# Nanobody mutations against a bacterial polymerase nucleotidyl transferase domain-containing protein

The target was a bacterial polymerase nucleotidyl transferase domain-containing protein, possibly just one domain of it.

Target sequence: MALKISLPQKSIHELCQRWQITELSAFGSVLRDDFHPNSDIDLLVTFSPTSDWGLLEHIEIQQELESILGRKVDLISKRAIERSQNWIRRQEILSTAQKIYAQQS

Starting nanobody, numbered sequentially along the chain: QVQLQESGGGLVQPGGSLRLSCAASGFSSKVYYMYWVRQAPGEGREWVSVIYWSNGATYYADSVKGRFTIARDNVKNTLYLLMDSLKSDDTAVYYCAALTGDRSTKQVSRHWGQGTQVTVSS

Here is the predicted structure of the unmutated complex.
Amino acid sequence: MALKISLPQKSIHELCQRWQITELSAFGSVLRDDFHPNSDIDLLVTFSPTSDWGLLEHIEIQQELESILGRKVDLISKRAIERSQNWIRRQEILSTAQKIYAQQS
Amino acid sequence: QVQLQESGGGLVQPGGSLRLSCAASGFSSKVYYMYWVRQAPGEGREWVSVIYWSNGATYYADSVKGRFTIARDNVKNTLYLLMDSLKSDDTAVYYCAALTGDRSTKQVSRHWGQGTQVTVSS
Repeated sequence: MALKISLPQKSIHELCQRWQITELSAFGSVLRDDFHPNSDIDLLVTFSPTSDWGLLEHIEIQQELESILGRKVDLISKRAIERSQNWIRRQEILSTAQKIYAQQS
Repeated sequence: QVQLQESGGGLVQPGGSLRLSCAASGFSSKVYYMYWVRQAPGEGREWVSVIYWSNGATYYADSVKGRFTIARDNVKNTLYLLMDSLKSDDTAVYYCAALTGDRSTKQVSRHWGQGTQVTVSS
């Protein structure tokens, strides 16, 4: 399972550090052969527990990622997926997501 | 150092209009968005409206949609809130706020003004 796009690693790392992102993963069609040039990119995000980001920050981060990647991004909280009652969606996303950034330890 | 200073508050009759201003200075980093919140006596802060700096997108709380307009003047570095059809429920201290980022320090910072009082007489 591999990304169907090239990633601007330096820009993604800078964004993740600035926004206190501890993990960023891709899922959905960007990992599959049915990915098209007009397909949205689905991303799963985890923030540092010390961050206090709400909806306004989420919108800004999504907009920055869209600028970096050159297409629409659907940015979804990993913690929200982990708590989802839709166990089929939860299982599929969490088992197939591919990390593109992880805070080093 | 970032400074935000609100002005334009005052006493107005129901149905009246006001324009709030927020003069911004000292930005050495990128502005992500600026916004207004308000706090009525004995209440928590309520988000009112936001404008995103890069694309100019605006959003409003349901309680003010159609009556308030957020705008910016990039030349004067000033944020505005145009308030029409004011109601007694709009009585509050209005605060200007900004979220900024600095890529070199990897920091995101929130800044607040001191507030301006809006009073809508019943």

All structures and effects came from comparing computer predictions of the interface, and none was measured.

Candidate 1. Tyr33 in the binder's CDR1, which lay against target Leu56 and hydrogen-bonded to target Glu57, was mutated to Pro. The result was expected to be a weaker binder than the starting design, which remained the parent, meaning the best design so far. No reliable complex emerged, possibly because proline restricts the backbone and removes an amide hydrogen.

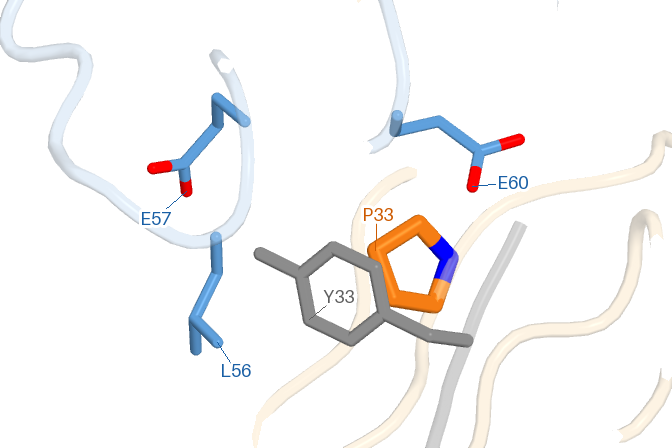
Tyr33 to Pro, with the old side chain gray, the new one orange, and target Leu56, Glu57 and Glu60 blue. The close-ups each come from a single predicted structure, whose polar contacts are dashed; the text follows the consensus of the predictions, so the two can differ.

Candidate 2. Tyr33 to Ser was paired with Gln107 to Leu in CDR3. The tyrosine had contacted target Leu56 and Glu57, while the glutamine only grazed target Arg18. This candidate was expected to be a stronger binder and became the parent. Leu107 rested against target Arg18 and Gln20, and Ser33 just reached target Glu60. Binder Tyr35 gained a hydrogen bond to target Glu57, and binder Val108 a backbone-to-backbone one with target Arg18. Binder Arg103 lost its packing against target Glu14 but also its closeness to the like-charged Arg18, and binder Lys106 left target Gln17. CDR3 may have settled more comfortably, though neither mutation could be credited alone.

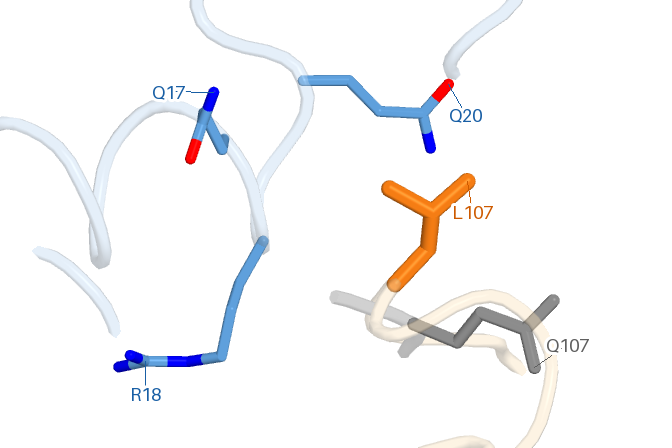
Gln107 to Leu beside target Gln17, Arg18 and Gln20.

Candidate 3. Tyr32 to His and Tyr35 to Arg changed two CDR1 aromatics. Tyr32 had hydrogen-bonded to target Arg18 and leaned on Trp19 and Glu60, while Tyr35 had contacted target Leu56 and Glu57. A much weaker binder was expected, and the parent stayed. With no dependable placement to inspect, lost ring packing was only a plausible explanation.

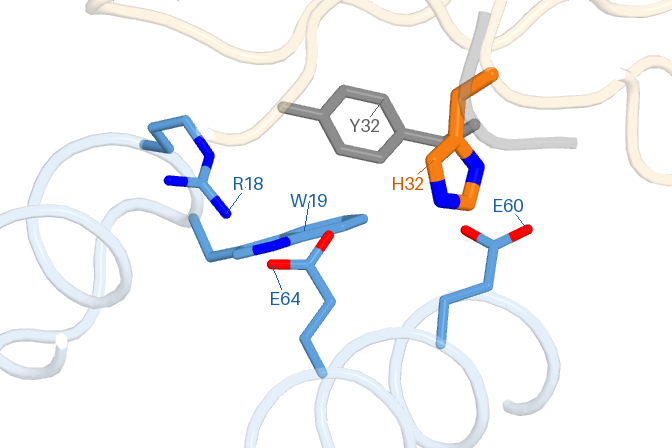
Tyr32 to His with target Arg18, Trp19, Glu60 and Glu64.

Candidate 4. Leu99 to Asn altered a CDR3 residue that had sat against target Trp19, Trp53 and Glu57. Expected to be a stronger binder, this became the parent. Asn99 hydrogen-bonded to target Glu57, and binder Ser33 to target Glu60. Binder Tyr32 gained packing against target Arg18, as did binder Val108 against target Trp53. An amide able to donate hydrogen bonds probably suited the neighboring carboxylate better than a hydrocarbon did.

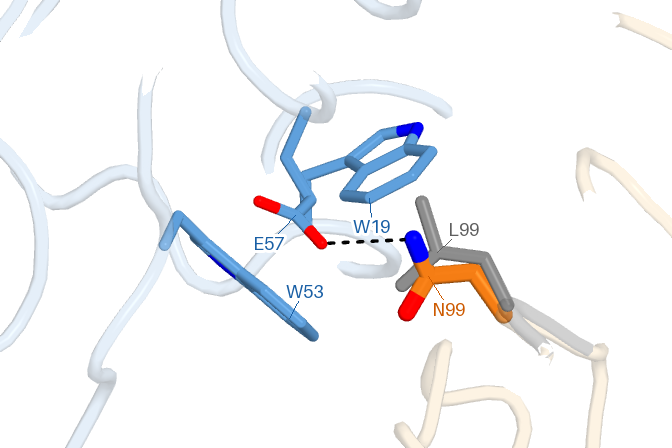
Leu99 to Asn among target Trp19, Trp53 and Glu57.

Candidate 5. Ser33 to His came with two CDR3 mutations, Lys106 to Asp and Arg110 to Leu. Ser33 had bonded to target Glu60, and Lys106 had brushed target Arg18. Arg110 had formed salt bridges with target Asp52 and Glu57 and lain against target Trp53. The combination was expected to be a far weaker binder and was dropped. The nanobody docked differently, with His33 at target Asp52 and Trp53, Asp106 at target His58 and Ser77, and Leu110 lacking a steady partner. Losing the salt bridges may have destabilized the earlier arrangement.

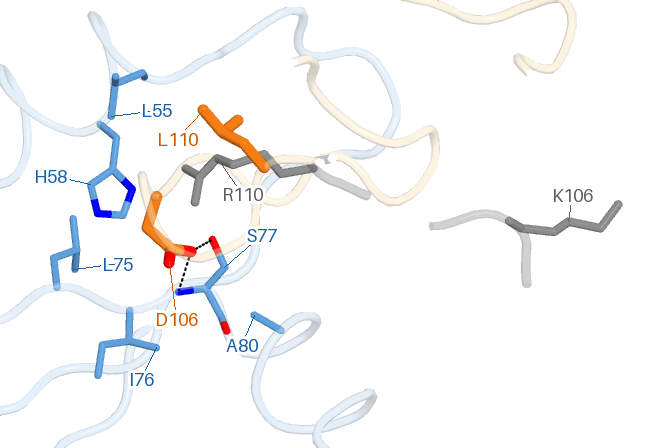
Lys106 to Asp and Arg110 to Leu, with the old binder laid onto the new pose near target His58 and Ser77.

Candidate 6. Tyr32 to Arg and Ser33 to Thr replaced CDR1 neighbors. The tyrosine had touched target Arg18, Trp19, Glu60 and Glu64, and the serine had bonded to Glu60. The expectation was a much weaker binder, so neither was kept. The complex was too uncertain to interpret, although an arginine would lack the flat ring and might repel target Arg18.

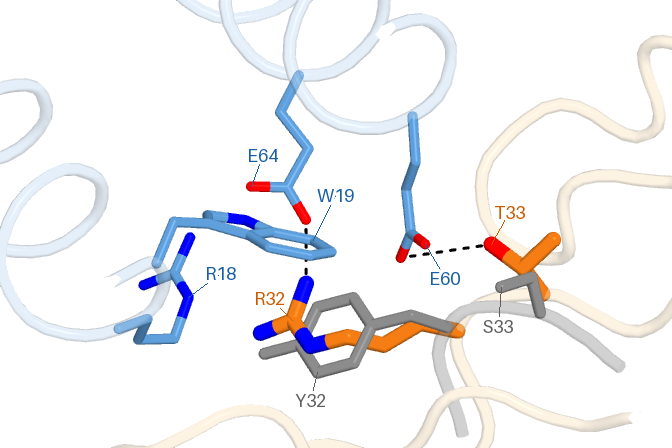
Tyr32 to Arg and Ser33 to Thr with target Arg18, Trp19, Glu60 and Glu64.

Candidate 7. Ser33 to Tyr restored the original residue in place of a hydrogen-bond partner for target Glu60, and Lys106 to Val changed a residue that skimmed target Arg18. This pair was expected to give a far weaker binder and was set aside. No convincing docking resulted. Tyrosine had fitted in the starting design, but its bulk may have conflicted with the revised interface, and the valine could also have contributed.

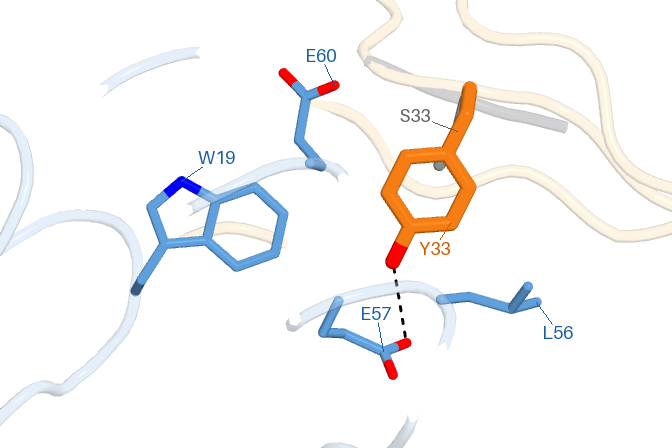
Ser33 to Tyr near target Trp19, Leu56, Glu57 and Glu60.

Candidate 8. Ser33 to Arg, Asn99 to Gly and Val108 to Ile were made together. The first two positions had hydrogen-bonded to target Glu60 and Glu57 respectively, while Val108 had nestled against target Arg18, Trp19 and Trp53. The parent was retained, since a much weaker binder was expected. New contacts could not be assigned. Deleting the amide while enlarging two interface side chains may have spoiled the fit.

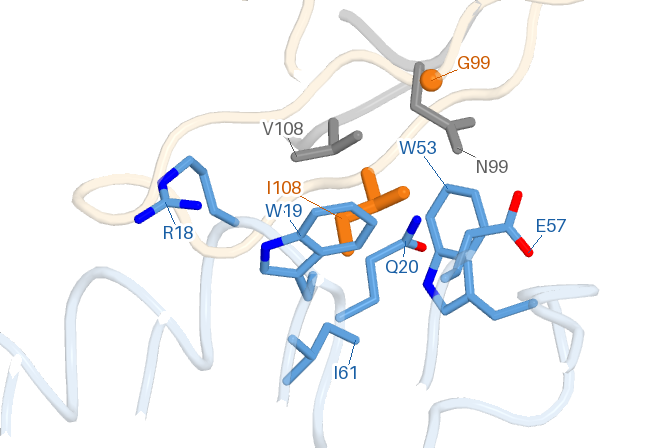
Val108 to Ile and Asn99 to Gly, laid onto the parent's pose near target Arg18, Trp19, Trp53 and Glu57.

Candidate 9. Ser109 to Tyr and Arg110 to Met changed the end of CDR3. Ser109 had lightly touched target Trp53, and Arg110 had bridged target Asp52 and Glu57. This candidate was expected to be a far weaker binder and went no further. It found no trustworthy position on the target, perhaps because methionine offers a long side chain but no charge for the two carboxylates.

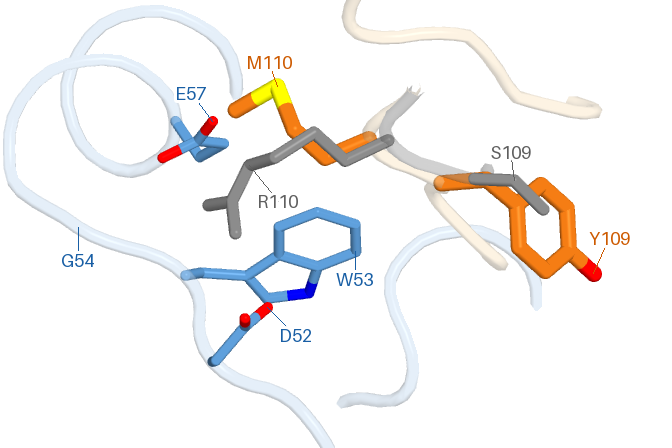
Arg110 to Met and Ser109 to Tyr, laid onto the parent's pose beside target Asp52, Trp53 and Glu57.

Candidate 10. Asn99 to Phe put an aromatic ring where an amide had hydrogen-bonded to target Glu57. That mutation alone was expected to make a much weaker binder, and Asn99 stayed. The binding geometry was unresolved. Phenylalanine cannot supply that bond and is bulkier than the earlier leucine, so crowding beside the acid was a likely cause.

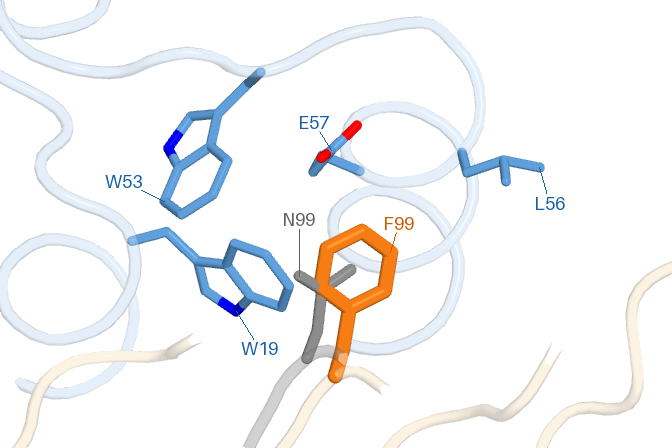
Asn99 to Phe with target Trp19, Trp53, Leu56 and Glu57.

Candidate 11. Tyr32 to Leu was combined with Tyr52 to Phe in CDR2. Tyr32 had spanned target Arg18, Trp19, Glu60 and Glu64. Tyr52 had hydrogen-bonded to the backbone of target Leu56 and rested on Ile59 and Glu60. A far weaker binder was expected, leaving the parent unchanged. No reliable complex was obtained. Position 32 lost both ring and hydroxyl, making it the likelier cause, though this pair could not separate the effects.

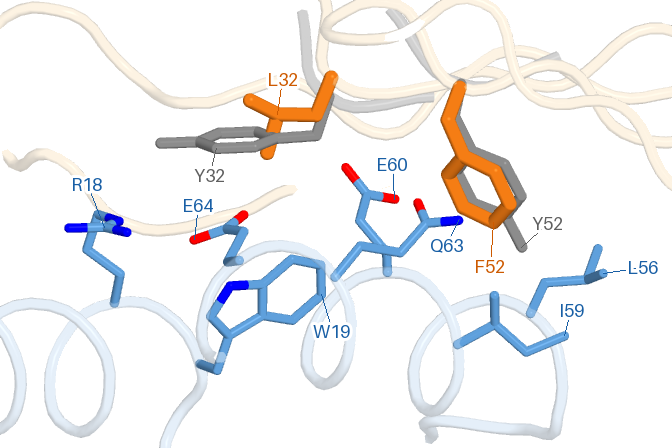
Tyr52 to Phe and Tyr32 to Leu with target residues including Arg18, Trp19, Leu56, Ile59 and Glu60.

Candidate 12. Gly101 to Val added a side chain at a CDR3 position with no lasting target contact. The candidate was expected to be a much weaker binder and was not kept. Val101 had no steady partner either, so the contacts did not explain the result. A branched residue may have strained the loop in this particular sequence.

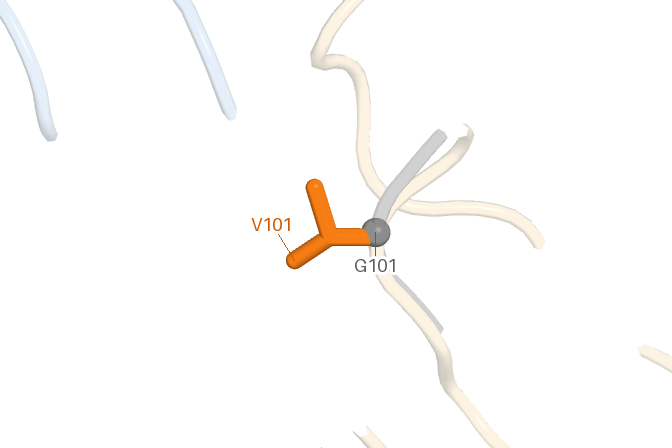
Gly101 to Val, with no target residue close enough to draw.

Candidate 13. Tyr52 to Phe, Trp53 to Phe and Ala57 to Thr all lay in the binder's CDR2. Only Tyr52 had consistently touched the target, at Leu56, Ile59 and Glu60. Together they were expected to give a stronger binder, and all three entered the parent. Phe52 gave up the backbone hydrogen bond but packed against target Ile59, Glu60 and Gln63, while the other two stayed without steady contacts. The ring apparently sufficed at position 52, but the source of the gain was unclear.

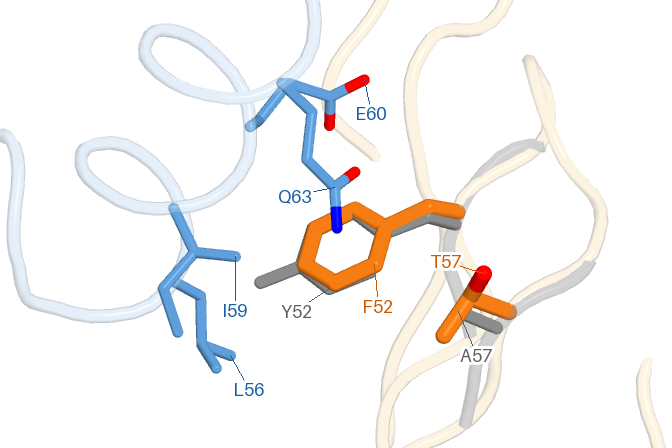
Tyr52 to Phe and Ala57 to Thr with target Leu56, Ile59, Glu60 and Gln63.

Candidate 14. Val31 to Ile and Tyr32 to Leu in CDR1 accompanied Asn55 to Thr in CDR2. Val31 had no regular partner, Tyr32 had engaged target Arg18, Trp19, Glu60 and Glu64, and Asn55 had grazed target Gln63. Expected to be a far weaker binder, the candidate was discarded. Leu32 kept only target Trp19, while contacts at the other two positions were unchanged. This pointed to the missing tyrosine.

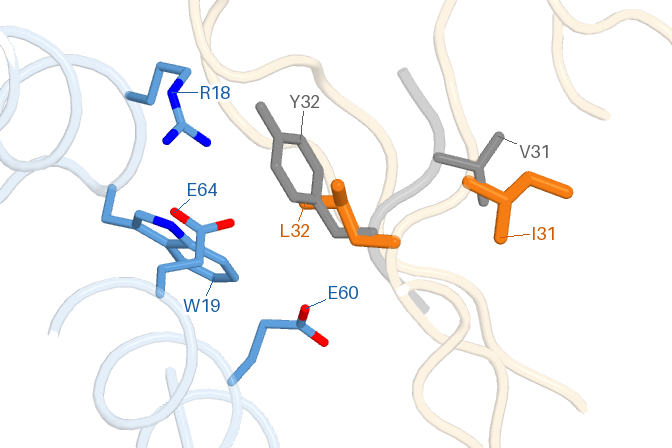
Tyr32 to Leu and Val31 to Ile near target Arg18, Trp19, Glu60 and Glu64.

Candidate 15. Asn55 to Thr and Lys106 to Arg changed residues in glancing contact with target Gln63 and Arg18 respectively. The result was expected to be about as strong a binder as the parent, which was retained. Both contacts remained marginal, suggesting that these peripheral positions tolerated chemically similar replacements.

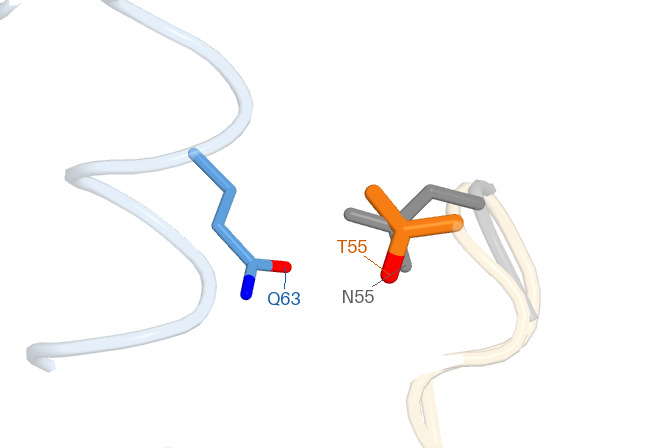
Asn55 to Thr beside target Gln63.

Candidate 16. Ser109 to Asn and Arg110 to Ser replaced a residue that brushed target Trp53 and one that paired with target Asp52 and Glu57. A much weaker binder was expected, and neither mutation was adopted. The nanobody could not be placed with confidence. Serine has neither arginine's reach nor its charge, which again suggested that the salt bridges mattered.

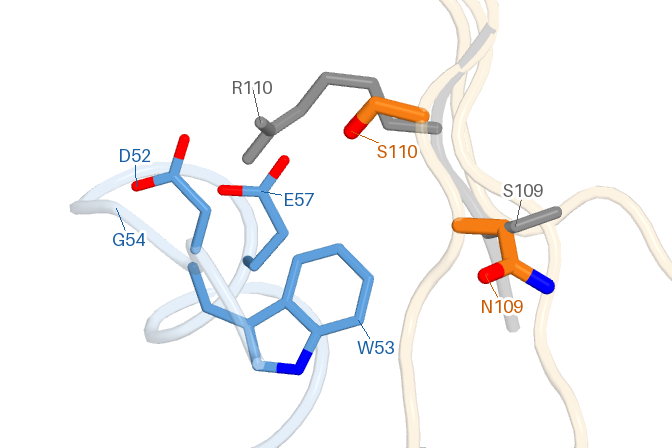
Arg110 to Ser and Ser109 to Asn, laid onto the parent's pose near target Asp52, Trp53 and Glu57.

Candidate 17. Tyr32 to Leu was joined by Ser109 to Lys. The tyrosine had contacted target Arg18, Trp19, Glu60 and Glu64, and the serine had just reached target Trp53. The parent stood, as this was expected to be a far weaker binder. Leu32 again touched only target Trp19, and Lys109 made no lasting contact. The same outcome with different accompanying mutations strengthened the case against leucine here.

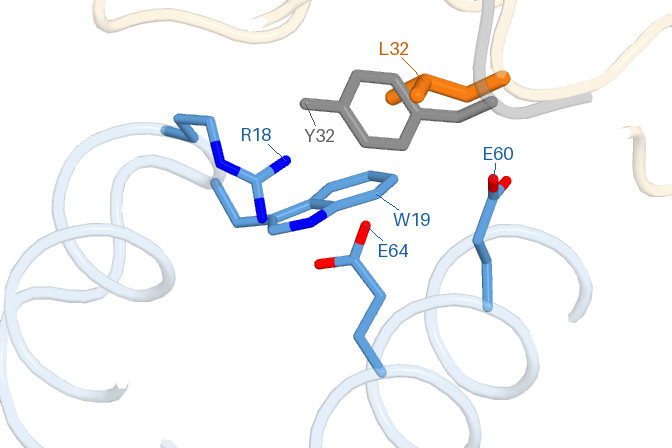
Tyr32 to Leu with target Arg18, Trp19, Glu60 and Glu64.

Candidate 18. Thr100 to Ala and Gly101 to Val changed adjacent CDR3 residues, neither in steady contact with the target. This candidate was expected to be a stronger binder, and both mutations were kept. Ala100 had no regular partner, and Val101 only grazed target Arg18. New hydrogen bonds linked binder Tyr32, Ser54 and Asn99 to target Glu64, Gln63 and Glu60 respectively. Binder Tyr35 lost its bond to target Glu57, and framework Trp47 its packing against target Leu56. Alanine may have made room for the valine that fared badly alone, although CDR2 had also changed since candidate 12.

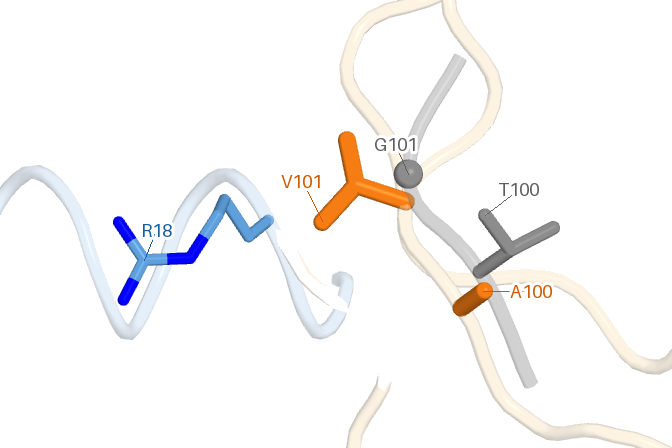
Gly101 to Val and Thr100 to Ala near target Arg18.

Candidate 18 was the best overall, with a confidently modelled interface, and was expected to be a much stronger binder than the start. It carried Tyr33 to Ser, Tyr52 to Phe, Trp53 to Phe, Ala57 to Thr, Leu99 to Asn, Thr100 to Ala, Gly101 to Val and Gln107 to Leu.

Final sequence: QVQLQESGGGLVQPGGSLRLSCAASGFSSKVYSMYWVRQAPGEGREWVSVIFFSNGTTYYADSVKGRFTIARDNVKNTLYLLMDSLKSDDTAVYYCAANAVDRSTKLVSRHWGQGTQVTVSS

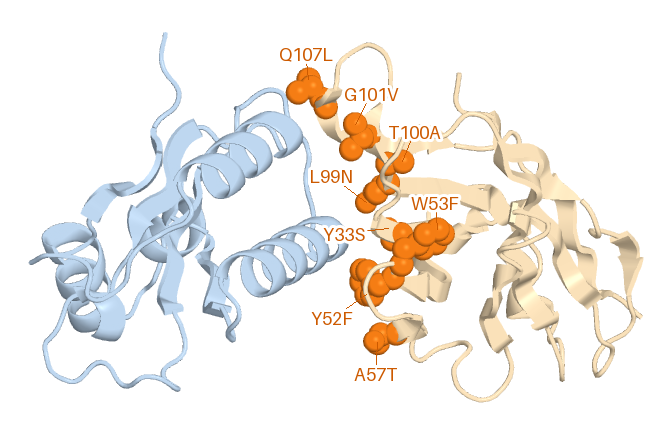
The final complex, with the target pale blue, the binder pale orange and side chains that differ from the start as orange spheres.

The predictions favored a binder that met the target's acidic residues with polar partners. These were a tyrosine at 32 spanning target Arg18, Trp19, Glu60 and Glu64, a small serine at 33 for target Glu60, an asparagine at 99 for target Glu57 and Glu60, and an arginine at 110 for target Asp52 and Glu57. Hydrophobic packing completed the modelled interface. Binder Tyr35, Val50 and Phe52 covered target Leu56, while binder Leu107 and Val108 lay along target Arg18 to Gln20, supported by a backbone hydrogen bond.

The predictions disfavored proline at binder position 33, phenylalanine at 99 and every candidate that replaced Tyr32 or Arg110 or enlarged Ser33, although those last changes always came with others. Valine at 101 was favored only in the later background with alanine at 100, so such loop mutations are best judged together with their neighbors.